Researcher: The target is a thioredoxin family protein from Pseudomonadota, and the binder is a nanobody.

Target sequence: MPSTRPRLRLFSRAWCHLCHDMLVALEALRDEPGQVAFEIEVLDVDTDPLLEQRYDELVPVLADACGNELCHYFLDAVKVREYLSAFR

Starting nanobody: QVQLVESGGGLVQPGGSLRLSCAASGFTIDDKFMTWVRQAPGKGPEWIATIIPGGIEYYADSTKGRFTISRDNAKNTLYLQMTSLKPEDTALYYCARARHLSPDVEGYLYRGPGTQVTVSS

Predicted starting complex, target first:
Amino acid sequence: MPSTRPRLRLFSRAWCHLCHDMLVALEALRDEPGQVAFEIEVLDVDTDPLLEQRYDELVPVLADACGNELCHYFLDAVKVREYLSAFR
Amino acid sequence: QVQLVESGGGLVQPGGSLRLSCAASGFTIDDKFMTWVRQAPGKGPEWIATIIPGGIEYYADSTKGRFTISRDNAKNTLYLQMTSLKPEDTALYYCARARHLSPDVEGYLYRGPGTQVTVSS
Repeated sequence: MPSTRPRLRLFSRAWCHLCHDMLVALEALRDEPGQVAFEIEVLDVDTDPLLEQRYDELVPVLADACGNELCHYFLDAVKVREYLSAFR
Repeated sequence: QVQLVESGGGLVQPGGSLRLSCAASGFTIDDKFMTWVRQAPGKGPEWIATIIPGGIEYYADSTKGRFTISRDNAKNTLYLQMTSLKPEDTALYYCARARHLSPDVEGYLYRGPGTQVTVSS
């Protein structure tokens, strides 16, 4: 049922330099000519105790809509493009 | 039990050099955000440098080019090499394990008691 636009979830936190850098890099990837359209959902791990427990020292974490990790700390454009290729 | 113990501080003349060490126990430092912070008397804590998982180093502007953070994963020890020291560098220096890369020390998980560096002629 791949009829919907893919959503990438960025687990993040305030005052997090790497989190900001990953968002910027992810937005740049989205803006590439010919790139698959996708949504970015930014989730603040400090607003949910379960997210904090899971991601506390790992942020930023980029995951697919099902919560499967694609990368953390730095954007892995190869993995993200591979994931997006299923939505062409 | 997590412990961080700094050493290598002391009295040094302006223009001098010191190497601070931070021995860690209770965890391995190689995949952590390890940080140096200093606090001068009557001032708030000042972030100096962080080495992140994977080894990339980040520095505060105030000490960039003069201070170098490094680690020896086999000895589980963090270092701060300080050169061209100035009286303004006089402070208590401590190492910390942070949750992420941030100059805001509020997010730090553990810190040591610190080692005093005094730069005076």

Which part of the target is the site?

Modeller: It comprises the target's R13, W15, C16, D56, E57, V59, Y73 and F74 in loops, and H17, L18, D46 and E52 in helices. Every structure and outcome here is a prediction, and nothing comes from measurement. Numbering runs sequentially along each chain, without an antibody numbering scheme.

Researcher: What does L109K, in the nanobody's CDR3 loop, do to the starting design?

Modeller: Predicted binding is stronger. The starting design cannot be placed reliably on the target, whereas K109 forms salt bridges with the target's D56 and E57 and rests against E57. A positive charge facing this acidic loop plausibly helps settle the nanobody. This design becomes the current lead.

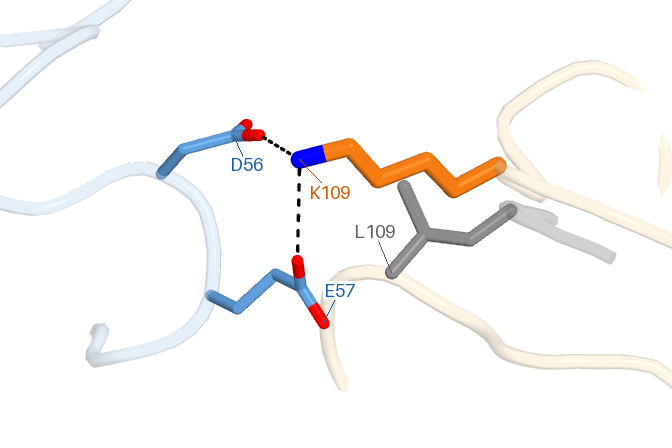
L109K beside target D56 and E57, with the old side chain gray, the new one orange and target residues blue. Only one of the repeated predictions is pictured each time, with dashes for its possible hydrogen bonds; the text follows the consensus of the predictions, so the two can differ.

Researcher: What about adding H100N, also in CDR3?

Modeller: It makes predicted binding much stronger. Histidine and asparagine both hydrogen-bond to target R13 and the backbone of W15, but the packing shifts from R13 and C16 to C16 and V59. The smaller amide may fit more comfortably while preserving the polar contacts. The current lead now carries L109K+H100N.

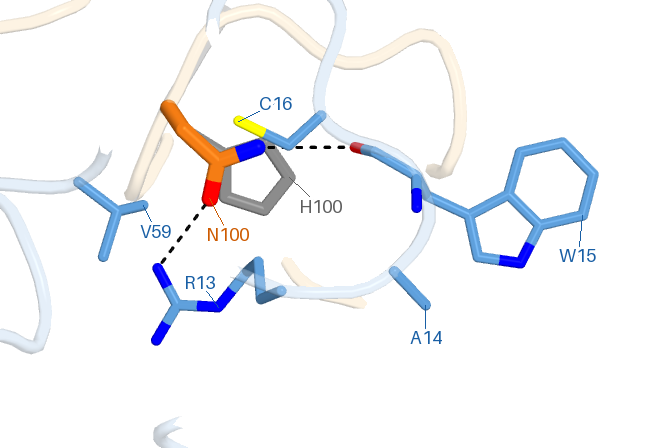
H100N with target R13, A14, W15, C16 and V59.

Researcher: How does K32R in CDR1 compare with that lead?

Modeller: Its predicted binding is much weaker. K32 only grazes target E57, and with arginine the nanobody has no dependable placement. The charge is unchanged, and so slight a contact does not explain the loss. K32 stays.

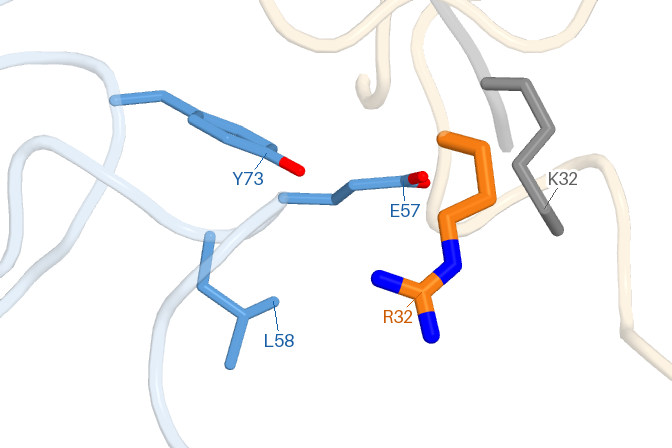
K32R with target E57, L58 and Y73.

Researcher: And L101W in CDR3?

Modeller: Binding is predicted to be much weaker, so leucine is kept. The main-chain hydrogen bond and packing with target H17 survive, but tryptophan loses leucine's contact with target L18. The nanobody's R99 also stops resting against target E57. The bulky ring probably fits poorly against this helix and disturbs the neighbouring part of CDR3.

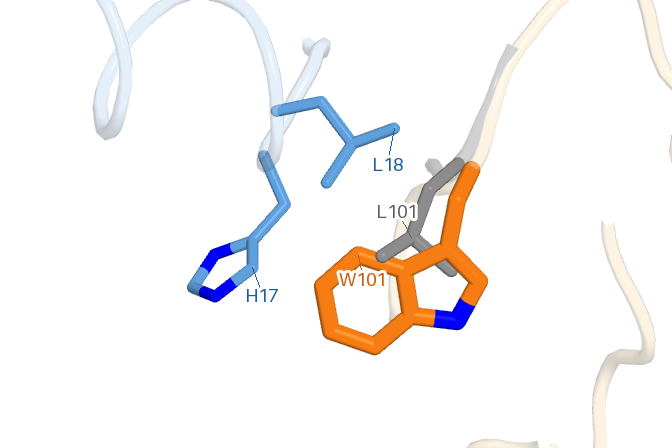
L101W beside target H17 and L18.

Researcher: What happens with R97Y, near the start of CDR3?

Modeller: Much weaker predicted binding follows. R97 makes a salt bridge with target E57, which neutral tyrosine cannot reproduce, and the variant finds no convincing position on the target. That suggests the charge pair helps anchor the loop. The current lead retains R97.

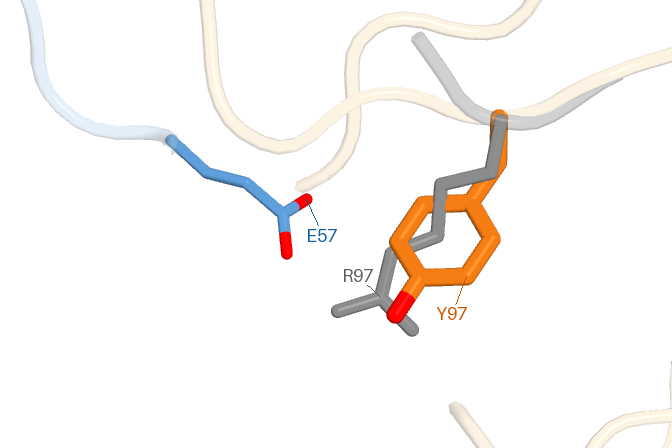
R97Y laid onto the earlier design's pose, beside target E57.

Researcher: How does the CDR3 substitution N100S fare?

Modeller: Predicted binding is far weaker. Serine still touches target C16, but gives up asparagine's hydrogen bonds to R13 and the W15 backbone, along with the V59 contact. Although polar, it is probably too short to reach those partners. N100 stays.

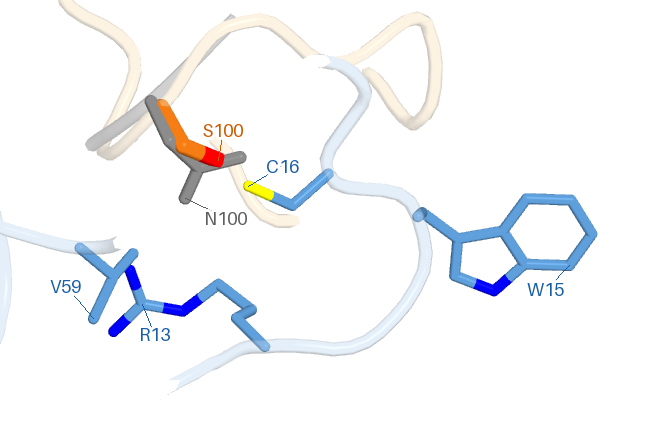
N100S among target R13, W15, C16 and V59.

Researcher: What does K109H do in CDR3?

Modeller: This design is predicted to bind much more weakly and is set aside. Lysine pairs with target D56 and E57, while histidine leaves the whole arrangement uncertain. Being shorter and mostly uncharged at neutral pH, histidine is likely a poor partner for those carboxylates.

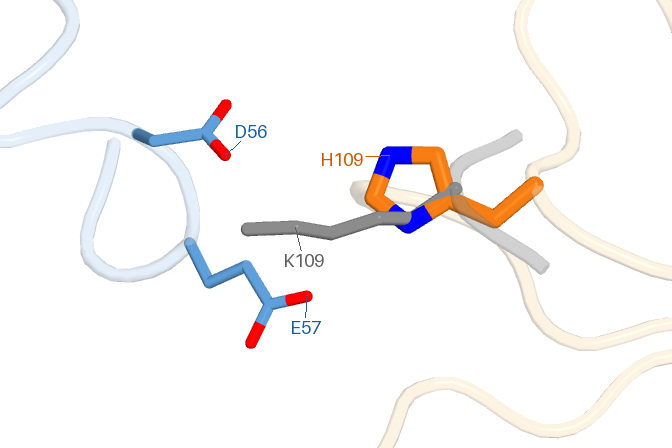
K109H beside target D56 and E57.

Researcher: And L101H, in the same loop?

Modeller: Predicted binding becomes much weaker. Leucine lies against target H17 and L18, but no reliable complex emerges with histidine. Together with the tryptophan result, this suggests that an aliphatic side chain suits the spot better than a flat ring. The lead keeps L101.

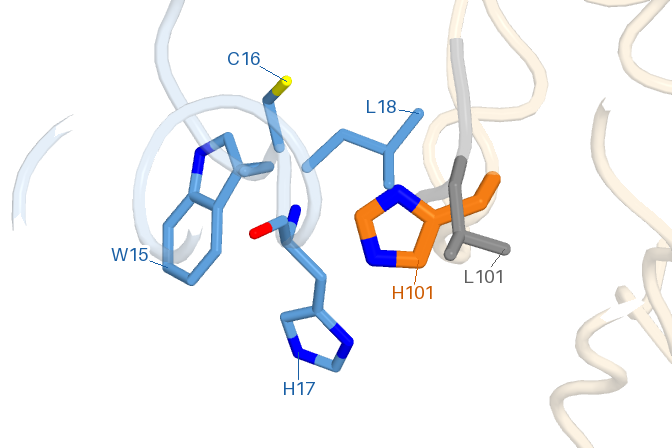
L101H with target W15, C16, H17 and L18.

Researcher: In CDR2, what is the effect of P53N?

Modeller: The prediction is for much weaker binding. Proline sits against target Y73, and with asparagine the nanobody's placement is unresolved. Proline offers a nonpolar surface to the aromatic ring and restricts its own backbone, so losing either property could matter. P53 remains.

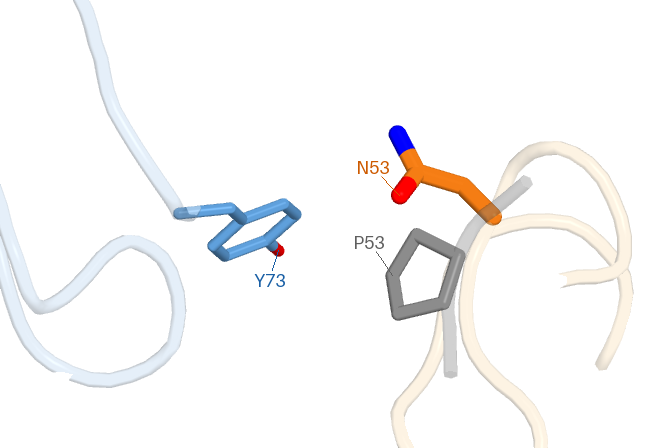
P53N beside target Y73.

Researcher: What about P103F in CDR3?

Modeller: Predicted binding is weaker. Proline just brushes target W15, whereas phenylalanine settles against target H17. That new contact does not account for the decline, though removing proline may loosen the loop. The substitution is not carried forward.

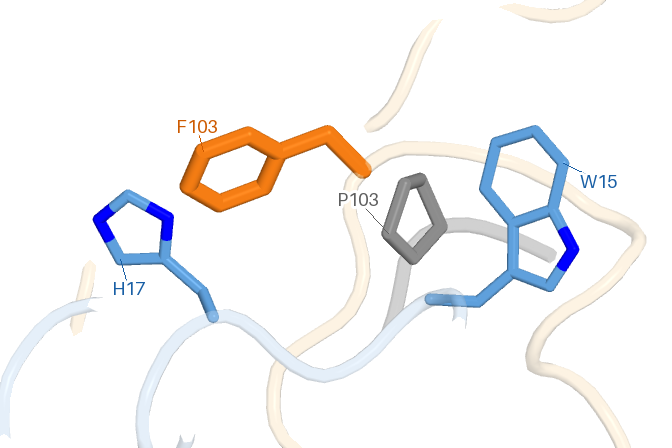
P103F with target W15 and H17.

Researcher: What if K109L restores the starting residue at that CDR3 position?

Modeller: Modelled binding is weaker than for the current lead, so lysine stays. Leucine still leans on target E57, but the salt bridges to D56 and E57 disappear, as does the packing of the nanobody's R99 against E57. The charge appears to remain useful with N100 present.

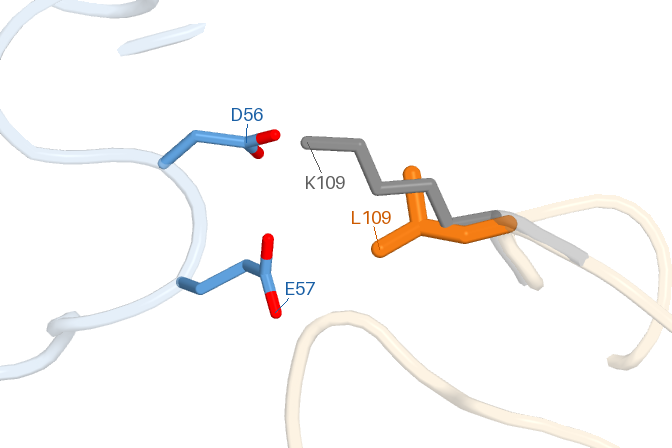
K109L beside target D56 and E57.

Researcher: How does N100D in CDR3 turn out?

Modeller: It gives much weaker predicted binding. Aspartate keeps the contacts with target C16 and V59 and forms a salt bridge with R13, but the hydrogen bond to the W15 backbone is gone. Asparagine's side chain can donate a hydrogen bond and aspartate's cannot. That difference, perhaps with the cost of burying a charge, seems to outweigh the salt bridge. N100 is retained.

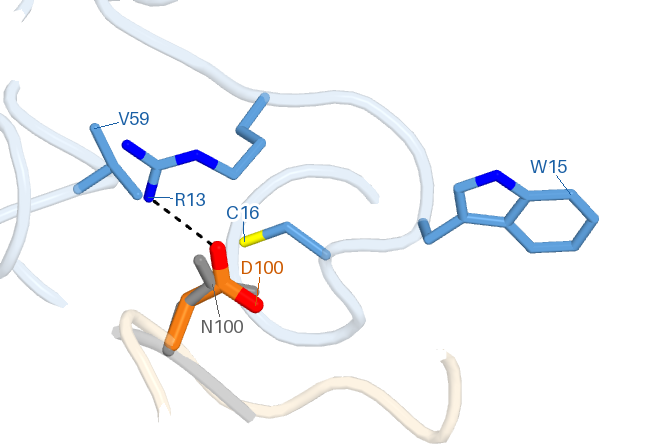
N100D among target R13, W15, C16 and V59.

Researcher: And R99H, next door in CDR3?

Modeller: Binding is expected to be far weaker. Although near the target's positive R13, arginine forms salt bridges with target D46, E52 and D56 and lies along R13, D56 and E57. The histidine design has no trustworthy placement, presumably because it lacks the reach and charge for this acidic cluster. R99 stays.

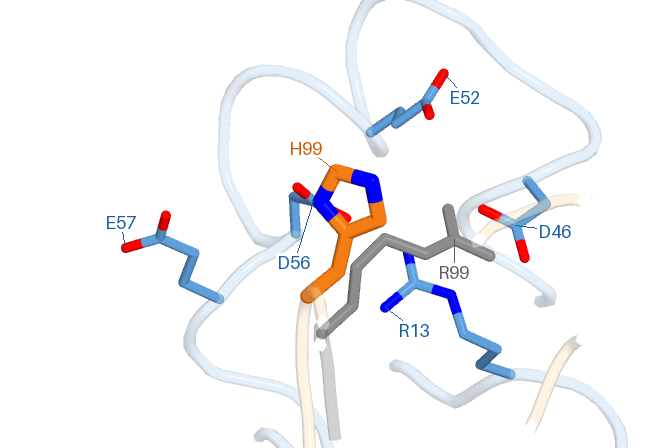
R99H with target R13, D46, E52, D56 and E57.

Researcher: What comes of D104H in CDR3?

Modeller: Stronger binding is predicted. Both residues rest against target W15, so the contacts alone do not show why. An imidazole ring may be a better neighbour for tryptophan than a charged carboxylate that prefers water. The current lead becomes L109K+H100N+D104H.

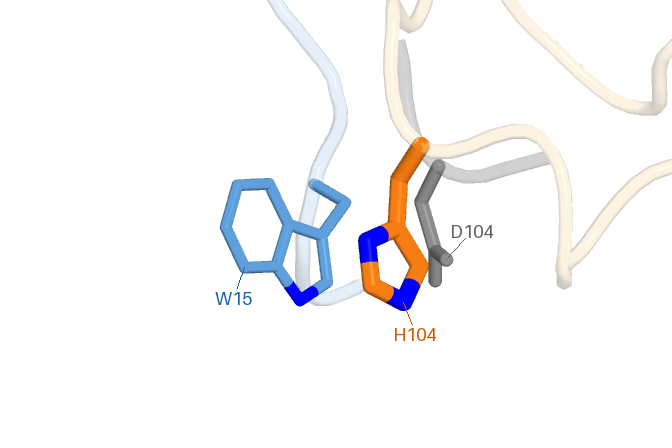
D104H beside target W15.

Researcher: On that lead, what does the CDR3 substitution P103T do?

Modeller: It makes predicted binding weaker. In this lead, proline lies against target H17, while threonine holds no lasting contact with the target. The nanobody's E106 gains a contact with target W15, apparently without compensating. Since phenylalanine also falls short here, proline's influence on loop shape may matter, and it is kept.

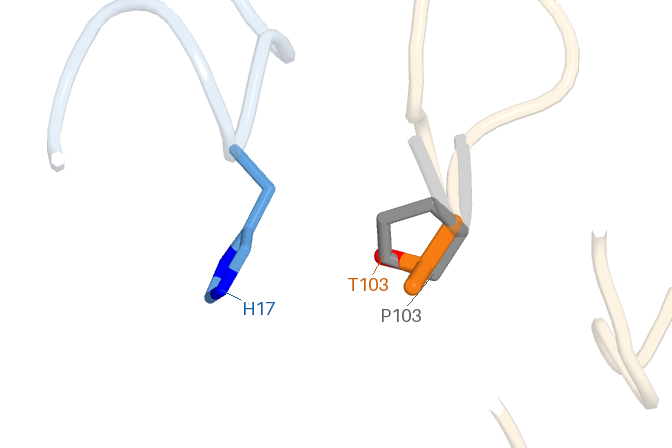
P103T beside target H17.

Researcher: How about P53F in CDR2?

Modeller: Predicted binding comes out weaker. Phenylalanine only skims target Y73, where proline sits snugly. With polar and aromatic replacements both losing ground, the likely requirement is proline's compact, constrained shape. The current lead is unchanged.

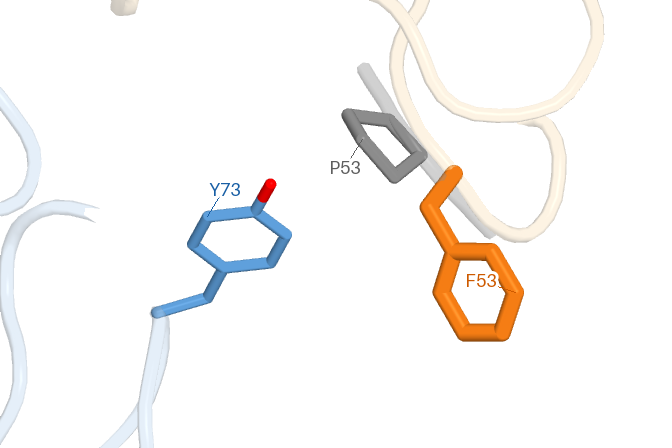
P53F beside target Y73.

Researcher: What does K32R in CDR1 do now that the lead includes D104H?

Modeller: Predicted binding is about the same. Arginine turns lysine's glancing contact with target E57 into a salt bridge, but brings no clear benefit, so K32 stays. The same substitution is very costly in the earlier lead, which suggests that its effect depends on the surrounding sequence.

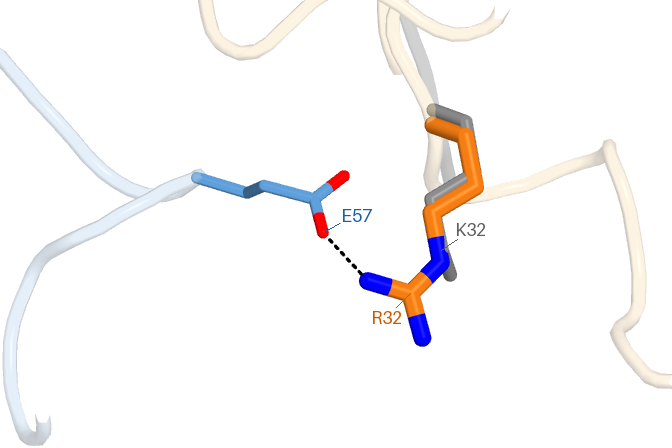
K32R beside target E57.

Researcher: And K109N in CDR3?

Modeller: That design has much weaker predicted binding and is not kept. A hydrogen bond to target E57 replaces lysine's salt bridges with D56 and E57, and the nanobody's N100 loses touch with target V59. Asparagine, histidine and leucine all lack a long, positively charged side chain, which probably explains why each trails lysine.

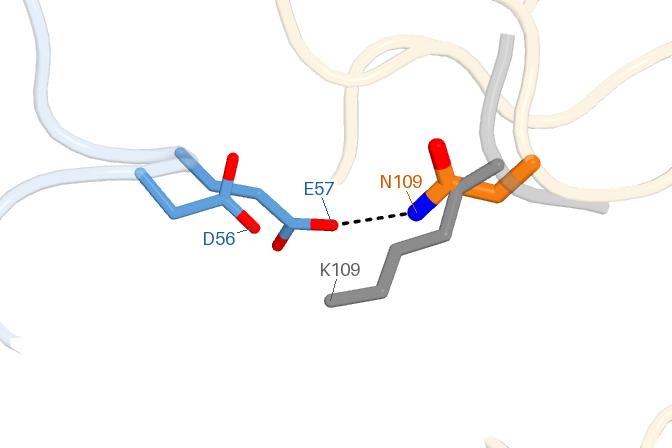
K109N beside target D56 and E57.

Researcher: Which design is best overall?

Modeller: The one carrying H100N+D104H+K109, with the lysine coming from L109K. Its predicted binding is much stronger than that of the starting nanobody, and its interface is modelled with confidence.

Final sequence: QVQLVESGGGLVQPGGSLRLSCAASGFTIDDKFMTWVRQAPGKGPEWIATIIPGGIEYYADSTKGRFTISRDNAKNTLYLQMTSLKPEDTALYYCARARNLSPHVEGYKYRGPGTQVTVSS

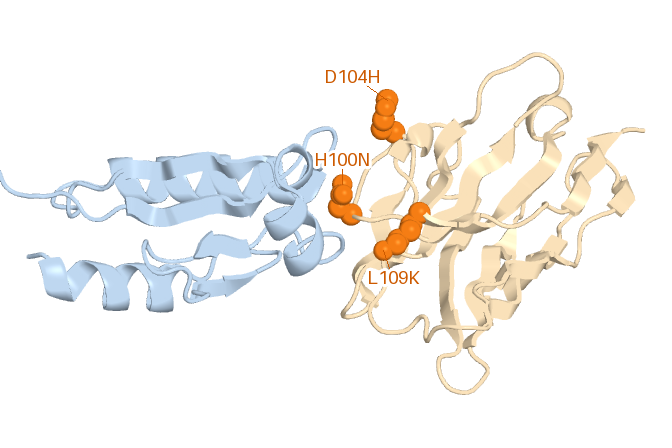
The whole final complex, with the target pale blue, the binder pale orange and side chains that differ from the start as orange spheres.

Researcher: What does this target want from a binder?

Modeller: The predictions favor long, positive side chains in CDR3 facing the target's acidic residues. In the final design, R97 pairs with target E57, R99 with target E52 and D56, and K109 with target D56 and E57. At binder position 100 they favor a neutral amide that hydrogen-bonds to target R13 and the W15 backbone while fitting against C16 and V59.

Further along the loop, they favor leucine at 101 against target H17 and L18, proline at 103 against H17, and histidine over aspartate at 104 beside W15. In CDR2, proline at 53 suits target Y73. The nanobody's F33 also meets target L18 and Y73, its I52 and I56 meet target F74, and its S102 hydrogen-bonds to the target's W15 backbone, though no substitution tests those positions.

The predictions argue against removing the positive charges at binder positions 97, 99 and 109, putting aromatic rings at 101, replacing the prolines at 53 and 103, or making 100 shorter or acidic. A new salt bridge is no guarantee of stronger predicted binding, especially when a hydrogen bond to the target's backbone is lost in exchange.